A site that mixes exposed aromatic rings with acidic side chains and open loop backbone poses a chemical problem: a binder must cover the rings without leaving polar groups buried and unpaired. Here the site belonged to gamma-D-glutamyl-L-diamino acid endopeptidase 1 from Pelotomaculum, and the binder was a nanobody. All structures were predicted, and every verdict on binding came from computation on their interfaces, without measurement.

Target sequence: MLQTNPCPPGSSTYTVMAGDSLYLISEKLNVPFTLLYAANRGVDPSNLQIGQVLCIPPNPCTGNTYPLVIEEGFTLSQIGIWYGLTVEEIIAANPGVDPDNLQVGQILCLPVKKR

Starting nanobody: DVQLVESGGGLVQPGGSLRLSCAASGRSLSPGVVGWFRQAPGKEREFVVAIFGKMIMNDAVSLEGRFTISRDNAKNTVYLQINSLRPEDTAVYYCASGLRFPDEYYLREDDYDYWGQGTLVTVSS

Folding the sequences together gives this model.
Amino acid sequence: MLQTNPCPPGSSTYTVMAGDSLYLISEKLNVPFTLLYAANRGVDPSNLQIGQVLCIPPNPCTGNTYPLVIEEGFTLSQIGIWYGLTVEEIIAANPGVDPDNLQVGQILCLPVKKR
Amino acid sequence: DVQLVESGGGLVQPGGSLRLSCAASGRSLSPGVVGWFRQAPGKEREFVVAIFGKMIMNDAVSLEGRFTISRDNAKNTVYLQINSLRPEDTAVYYCASGLRFPDEYYLREDDYDYWGQGTLVTVSS
Repeated sequence: MLQTNPCPPGSSTYTVMAGDSLYLISEKLNVPFTLLYAANRGVDPSNLQIGQVLCIPPNPCTGNTYPLVIEEGFTLSQIGIWYGLTVEEIIAANPGVDPDNLQVGQILCLPVKKR
Repeated sequence: DVQLVESGGGLVQPGGSLRLSCAASGRSLSPGVVGWFRQAPGKEREFVVAIFGKMIMNDAVSLEGRFTISRDNAKNTVYLQINSLRPEDTAVYYCASGLRFPDEYYLREDDYDYWGQGTLVTVSS
């Protein structure tokens, strides 16, 4: 099934070519994988079809940050564990975030820590 | 530190299925990425599939839809379901765990800090 509108506001589109994967498309188009994945939830990432149209969402995060899209059950504490960040660091990078009321689909911009 | 132990390998017929397990001890697998790699005789180890949080990352090997990764956080275990097995799937399968921030090198071995010893899958011909 081809997925068309609605894409997230500001999105462009991309038509799947032979040999593509969501990861390779994210690299090819320089779009964070987390945003690409979230914008195309109806798509089976293990079975992309040539000619399938994907939403290419804009990246709202700037500087040395990486976007994470909130899903059911996420907490700042768990995200901190996943990304090696303290809750305080996450809050500082996302002014106005309510740590007790994260919404599914909300985007957090997470500081990138190099190893 | 984390220790990873793969299990579930064995000898199977073409067209069959296997479920591999990657059980972890020492630290929870829920932080970071868990990936499956495989190494066929005489070949370099290659990426199969990975999971980070709820995101599943596929590449060439897993793009045929025969490989399904899942996670059971309560058991600190990640699974790889392999369906429609073919002789070319014969390999040692490794699970790996990394605490790296997801970036462009997510499919590469050096993005993973801990590795299991592997479990052999043999598909008869």

Numbering ran sequentially along each chain, not by an antibody scheme. Residues are the binder's unless assigned to the target.

## Candidate 1: Y105E

Y105, in CDR3, grazed target Y23. Y105E was best regarded as a predicted downgrade to binding and was dropped. No reliable pose emerged, and so faint an original contact did little to explain why.

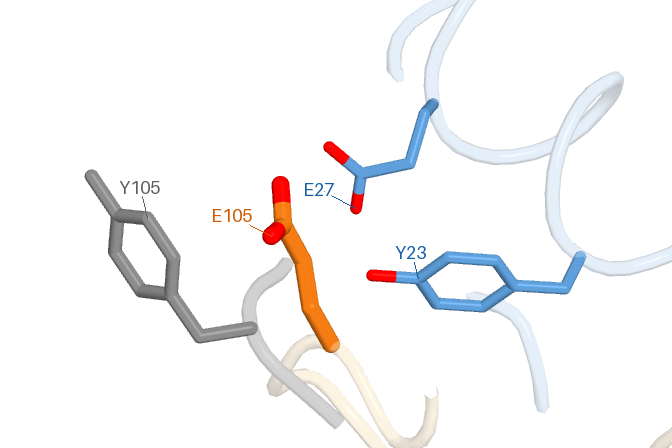
Y105E near target Y23 and E27, with the old side chain gray, the new orange and target residues blue. These views use one predicted model apiece and draw its polar contacts as dashes; only those that persist from model to model count as bonds in the text.

## Candidate 2: G98R

G98, also in CDR3, had no steady target contact. The G98R variant was expected to bind more weakly than the working design. It could not be placed with confidence, and no lost contact accounted for this.

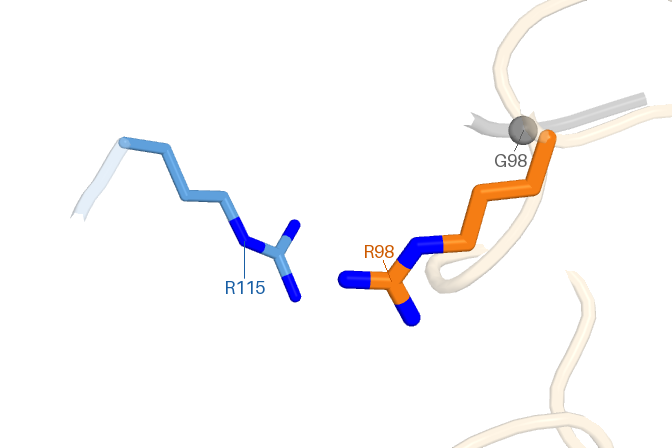
G98R near target R115.

## Candidate 3: P31L + K54V + F101S

P31 (CDR1) rested on target W82, while K54 (CDR2) lay against target E71 and hydrogen-bonded through its backbone to target Y37. F101 (CDR3) packed against target Y66, Y83, L110 and V112. Swapping in P31L + K54V + F101S left a weaker predicted binder. The pose was uncertain; losing the phenyl ring was one plausible cause.

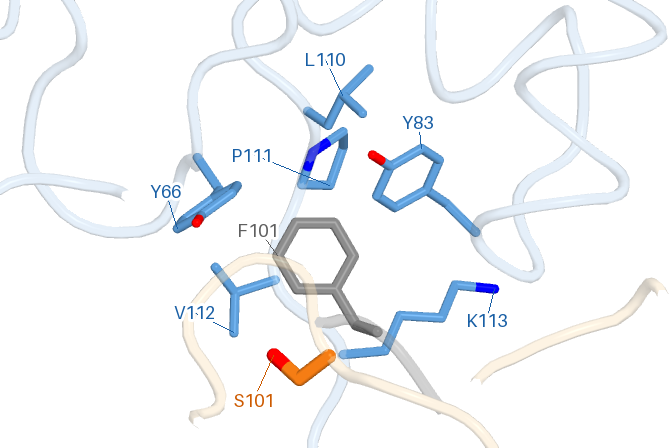
F101S with target Y66, Y83, L110 and V112.

## Candidate 4: K54S + G98R + Y105E

These edits replaced the lysine beside target E71 and two residues with little or no contact. With the working design as baseline, K54S + G98R + Y105E raised predicted affinity, and all three were carried forward.

S54 kept the backbone bond to target Y37 and added backbone and side-chain hydrogen bonds to target E71. R98 and E105 made no steady contact and had each been unfavorable alone. A small hydroxyl donor pairing with the glutamate was therefore the likeliest explanation, although K54S was never tested separately.

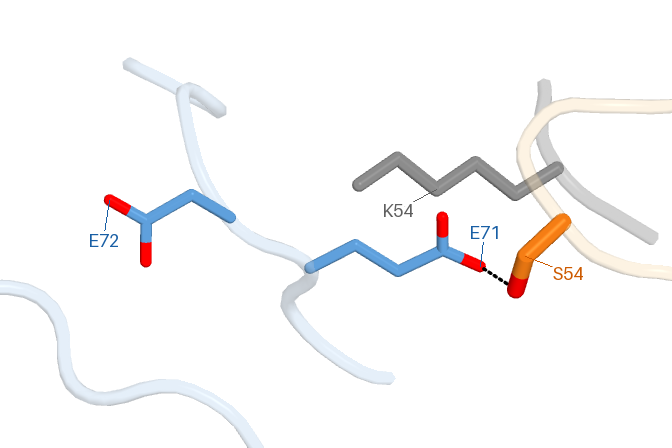
K54S with target E71 and E72.

## Candidate 5: G53R + M55P + Y106F

In CDR2, G53 brushed target E71 and M55 covered target F33, T34 and Y37; Y106 (CDR3) leaned on target Y23. When G53R + M55P + Y106F was applied, modelled binding weakened greatly. No dependable pose remained, perhaps because proline stiffened the loop and lacked methionine's reach, or because arginine crowded it.

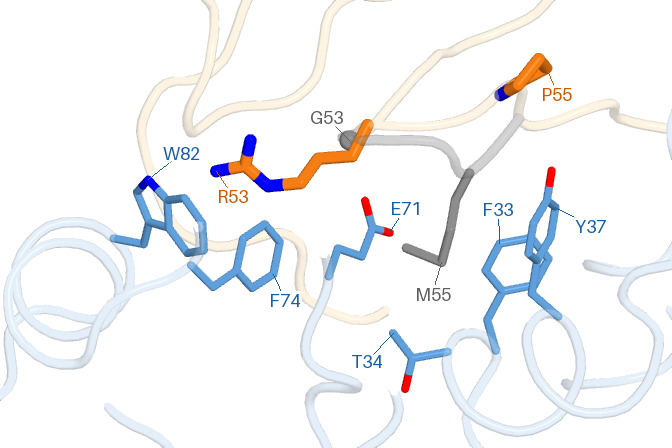
M55P and G53R laid onto the earlier pose, with target F33, Y37, E71 and W82.

## Candidate 6: S54N + D59S + L107Y

S54 bonded to target Y37 and E71, D59 (CDR2) skimmed target S21 and L24, and L107 (CDR3) met target Y23. S54N + D59S + L107Y amounted to a large predicted downgrade. Its pose was unresolved. Asparagine may have missed serine's bonding geometry, but the edits could not be separated.

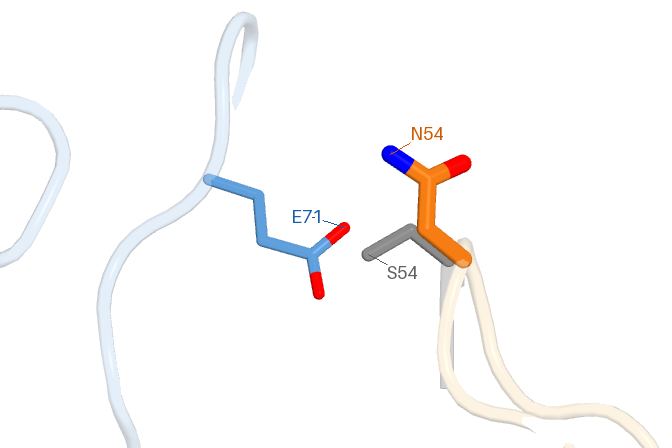
S54N laid onto the earlier pose, beside target E71.

## Candidate 7: S54G + F101R + P102G

Besides S54, this set altered F101, now against target Y66 and Y83, and P102 (CDR3), which had no steady partner. The variant was expected to bind far more weakly. No credible pose was found. Losing a hydroxyl, charging an aromatic contact and loosening two loops could each have contributed.

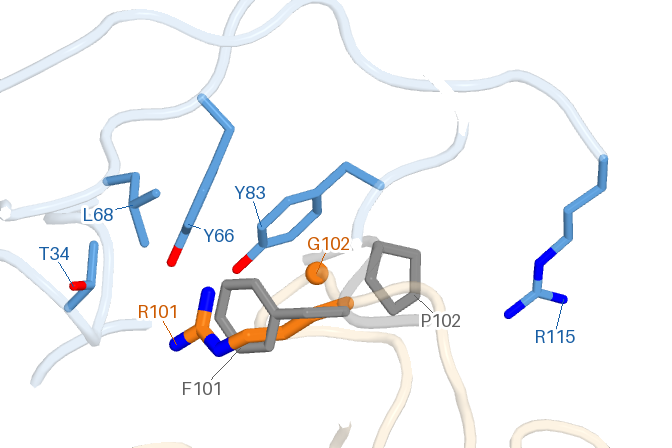
F101R and P102G with target Y66, L68 and Y83.

## Candidate 8: I56L + D59L + D113A

The backbone of I56 (CDR2) bonded to target Y37, D59 was marginal, and D113 (CDR3) no longer held its initial salt bridge to target R115. Introducing I56L + D59L + D113A gave a weaker predicted binder. The pose was uncertain, and the former contacts offered no clear reason.

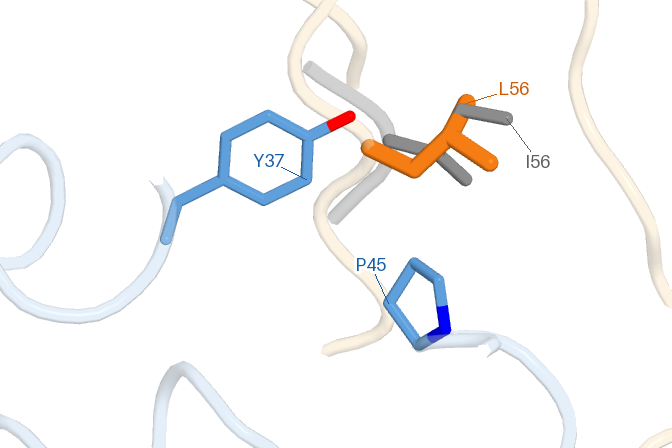
I56L with target Y37 and P45.

## Candidate 9: S54Y + D59P + P102S

Of these residues, only S54 held the target steadily, at target Y37 and E71. Against the working design, S54Y + D59P + P102S sharply lowered computed affinity. No trustworthy pose resulted, possibly because a bulky ring or a proline distorted CDR2.

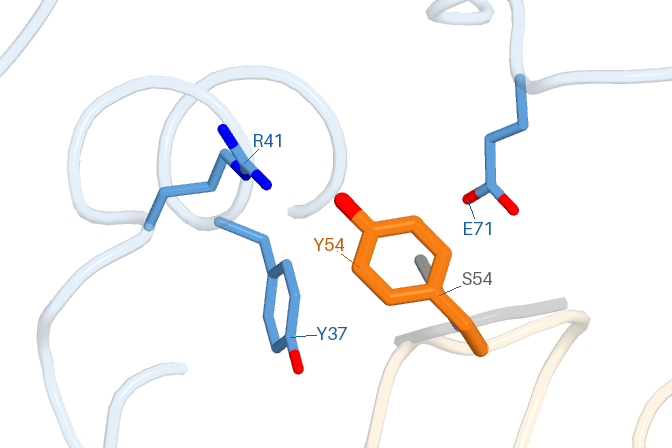
S54Y laid onto the earlier pose, with target Y37, R41 and E71.

## Candidate 10: S54R + M57L + D59Y

The hydrogen-bonding S54 and peripheral D59 changed along with M57 (CDR2), which lay on target F33. With S54R + M57L + D59Y applied, modelled binding fell steeply. The binder had no settled placement. Arginine could in principle pair with target E71, but any such benefit was apparently absent or outweighed.

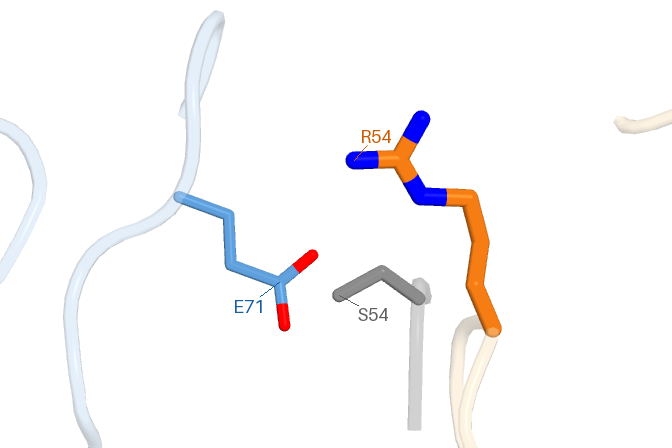
S54R beside target E71.

## Candidate 11: P102S

P102 had no lasting contact with the target. P102S counted as a predicted upgrade and joined the working design. S102 only grazed target W82, but neighboring F101 left target Y66 and formed a backbone-to-backbone hydrogen bond with target W82. Removing proline's constraint probably let the loop reach this bond.

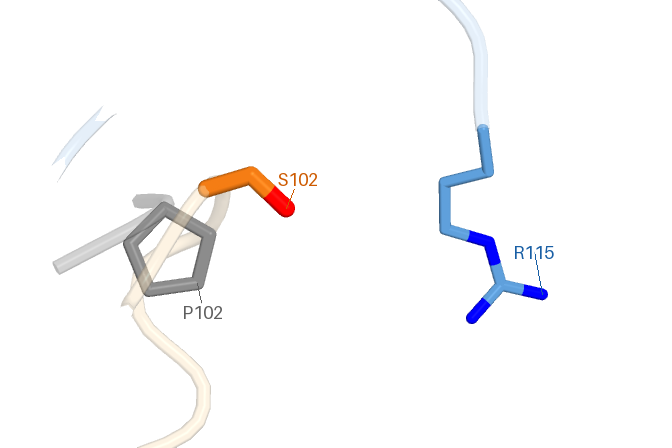
P102S near target R115.

## Candidate 12: G53V + L99D + Y106F

G53 skimmed target E71 and F74, L99 (CDR3) skimmed target I81 and W82, and Y106 rested on target Y23. The variant was expected to bind about as tightly as the working design and was not kept.

V53 packed against target F74 and W82, F106 stayed on target Y23, and R100 (CDR3) reached target G84. However, D99 had no steady partner and S54 lost its backbone bond to target E71, so gains and losses may have cancelled.

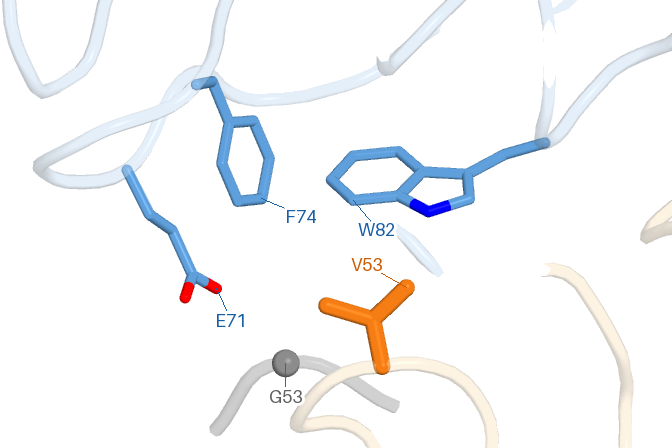
G53V with target E71, F74 and W82.

## Candidate 13: Y106F

This edit removed only the hydroxyl from the ring lying on target Y23. Swapping in Y106F left an about equally good predicted binder, and the working design stood. F106 kept the packing and added a backbone hydrogen bond to target Y23, suggesting that the hydroxyl was dispensable.

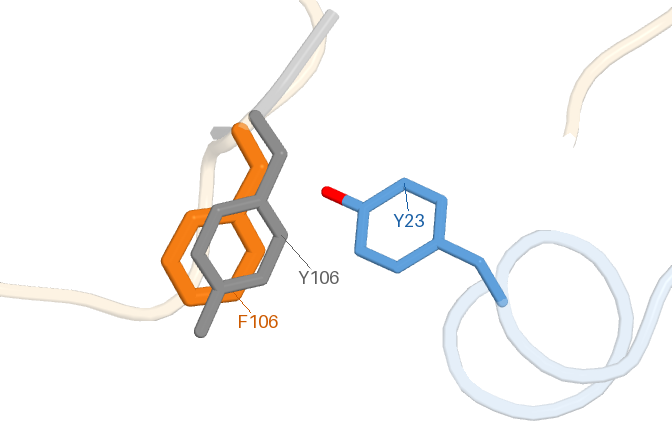
Y106F beside target Y23.

## Candidate 14: G32S + D103E + Y106F

G32 (CDR1) brushed target W82, D103 (CDR3) lacked a steady partner, and Y106 lay on target Y23. Relative to the working design, G32S + D103E + Y106F raised predicted affinity, and all three were retained.

E103 packed against target F33 and Y66 and hydrogen-bonded to target Y66 and the backbone of target F33 and T34. S32 and F106 kept their predecessors' contacts, while R100 met target G84. Glutamate's extra reach was the probable cause, though D103E was not isolated from G32S.

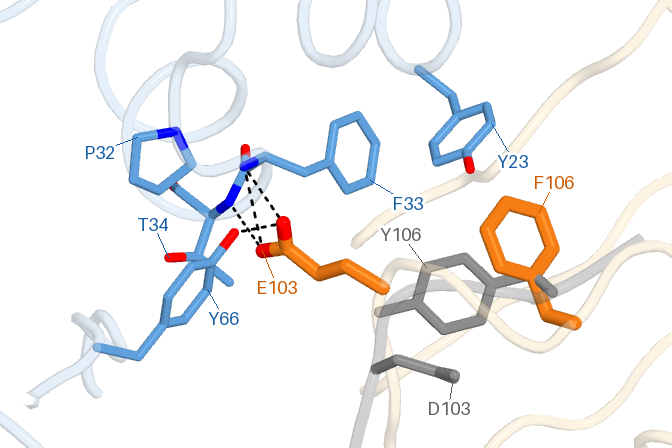
D103E and Y106F, with the old binder laid onto the new pose, beside target Y23, F33, T34 and Y66.

## Candidate 15: P31S

P31 now touched target W82 only lightly. When P31S was applied, modelled binding weakened greatly. S31 grazed target I81 and W82, and R100 gained target W82. Meanwhile F52 (CDR2) left target L68, S54 lost its backbone bond to target E71, and E103 its bond to target T34. Losses so scattered suggested that proline's rigidity had helped align the loops.

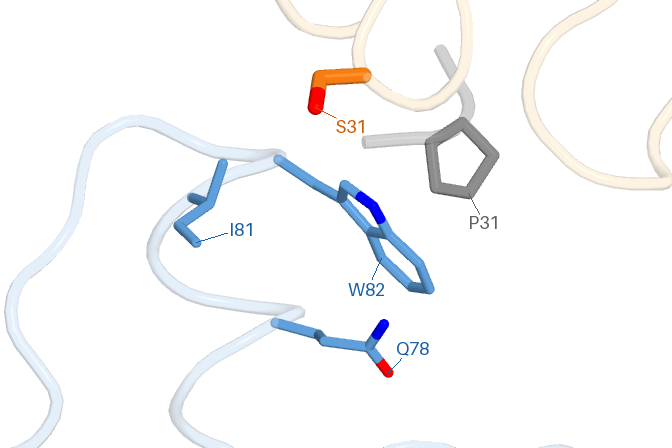
P31S with target Q78, I81 and W82.

## Candidate 16: E103W

E103 both packed and hydrogen-bonded around target F33, T34 and Y66. E103W was predicted to be roughly neutral and was not adopted. W103 lost the bonds but still covered target F33 and Y66; F101 gained packing on target W82, and R100 approached the like-charged target R115. A broader nonpolar surface apparently compensated for the polar contacts.

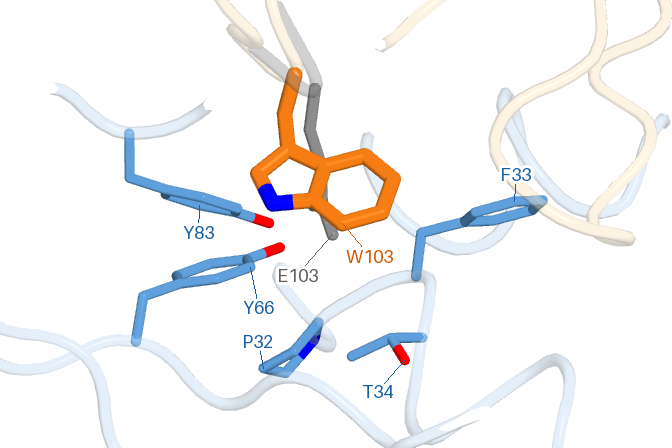
E103W with target F33, T34 and Y66.

## Candidate 17: S30R

S30 (CDR1) lay at the rim, just touching target Q78 and W82. The S30R variant was expected to bind far more weakly. R30 bonded to the backbone of target E72, R100 moved from target G84 to W82 and Y83, and F101 regained target Y66. Yet L99 left target I81, and F101 lost its backbone bond to target W82. The new rim contact seemed to come at the cost of CDR3's fit.

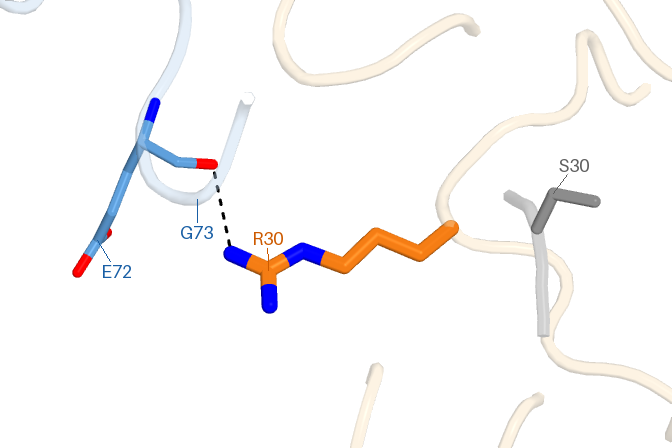
S30R, with the old binder laid onto the new pose, beside target E72 and G73.

## Candidate 18: F101L

F101 packed on target Y83 and bonded to the backbone of target W82. Substituting leucine left a weaker predicted binder. L101 kept both contacts and also packed on target W82, while E104 (CDR3) engaged target Y23 and Y66. However, E103 lost target F33 and R100 lost target G84, suggesting that the phenyl ring had positioned the loop better.

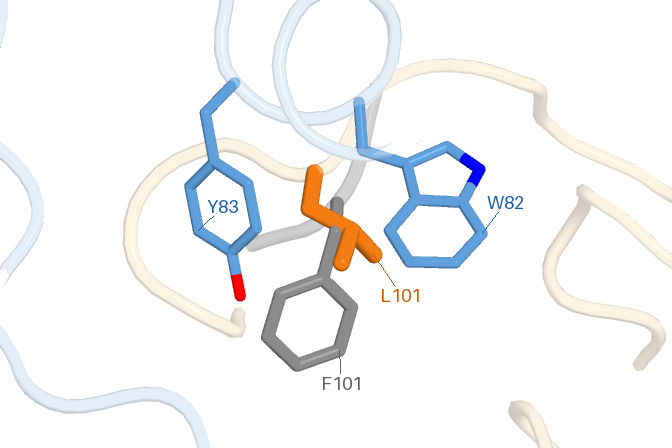
F101L with target W82 and Y83.

## What the target favored

The best design was candidate 14, carrying G32S + K54S + G98R + P102S + D103E + Y105E + Y106F. It had a confidently modelled interface and far better predicted binding than the start.

Final nanobody: DVQLVESGGGLVQPGGSLRLSCAASGRSLSPSVVGWFRQAPGKEREFVVAIFGSMIMNDAVSLEGRFTISRDNAKNTVYLQINSLRPEDTAVYYCASRLRFSEEEFLREDDYDYWGQGTLVTVSS

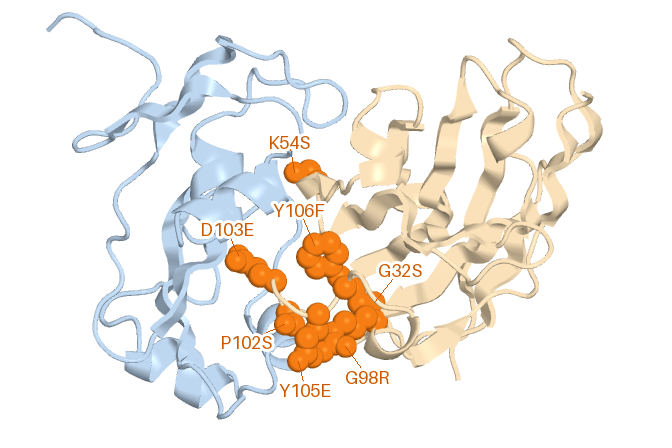
The final complex, with the target pale blue, the binder pale orange and the changed side chains as orange spheres.

In CDR2, the predictions favored a small hydrogen-bonding serine at 54 for target E71, flanked by nonpolar side chains: F52 on target L68 and W82, and M55 and M57 on target F33. Backbone bonds from positions 54 and 56 held target Y37, while framework L63 and G65 met target S21 and S46. In CDR3, they favored phenylalanine at 101 against target Y83, serine over proline at 102, a residue at 103 long enough to reach target F33 and Y66, and either aromatic ring tested at 106 for target Y23.

The predictions argued against arginine at 30, serine in place of P31 and leucine at 101. They also disfavored every set that replaced S54, although other edits always accompanied that change. Added contacts were not enough when established ones were displaced.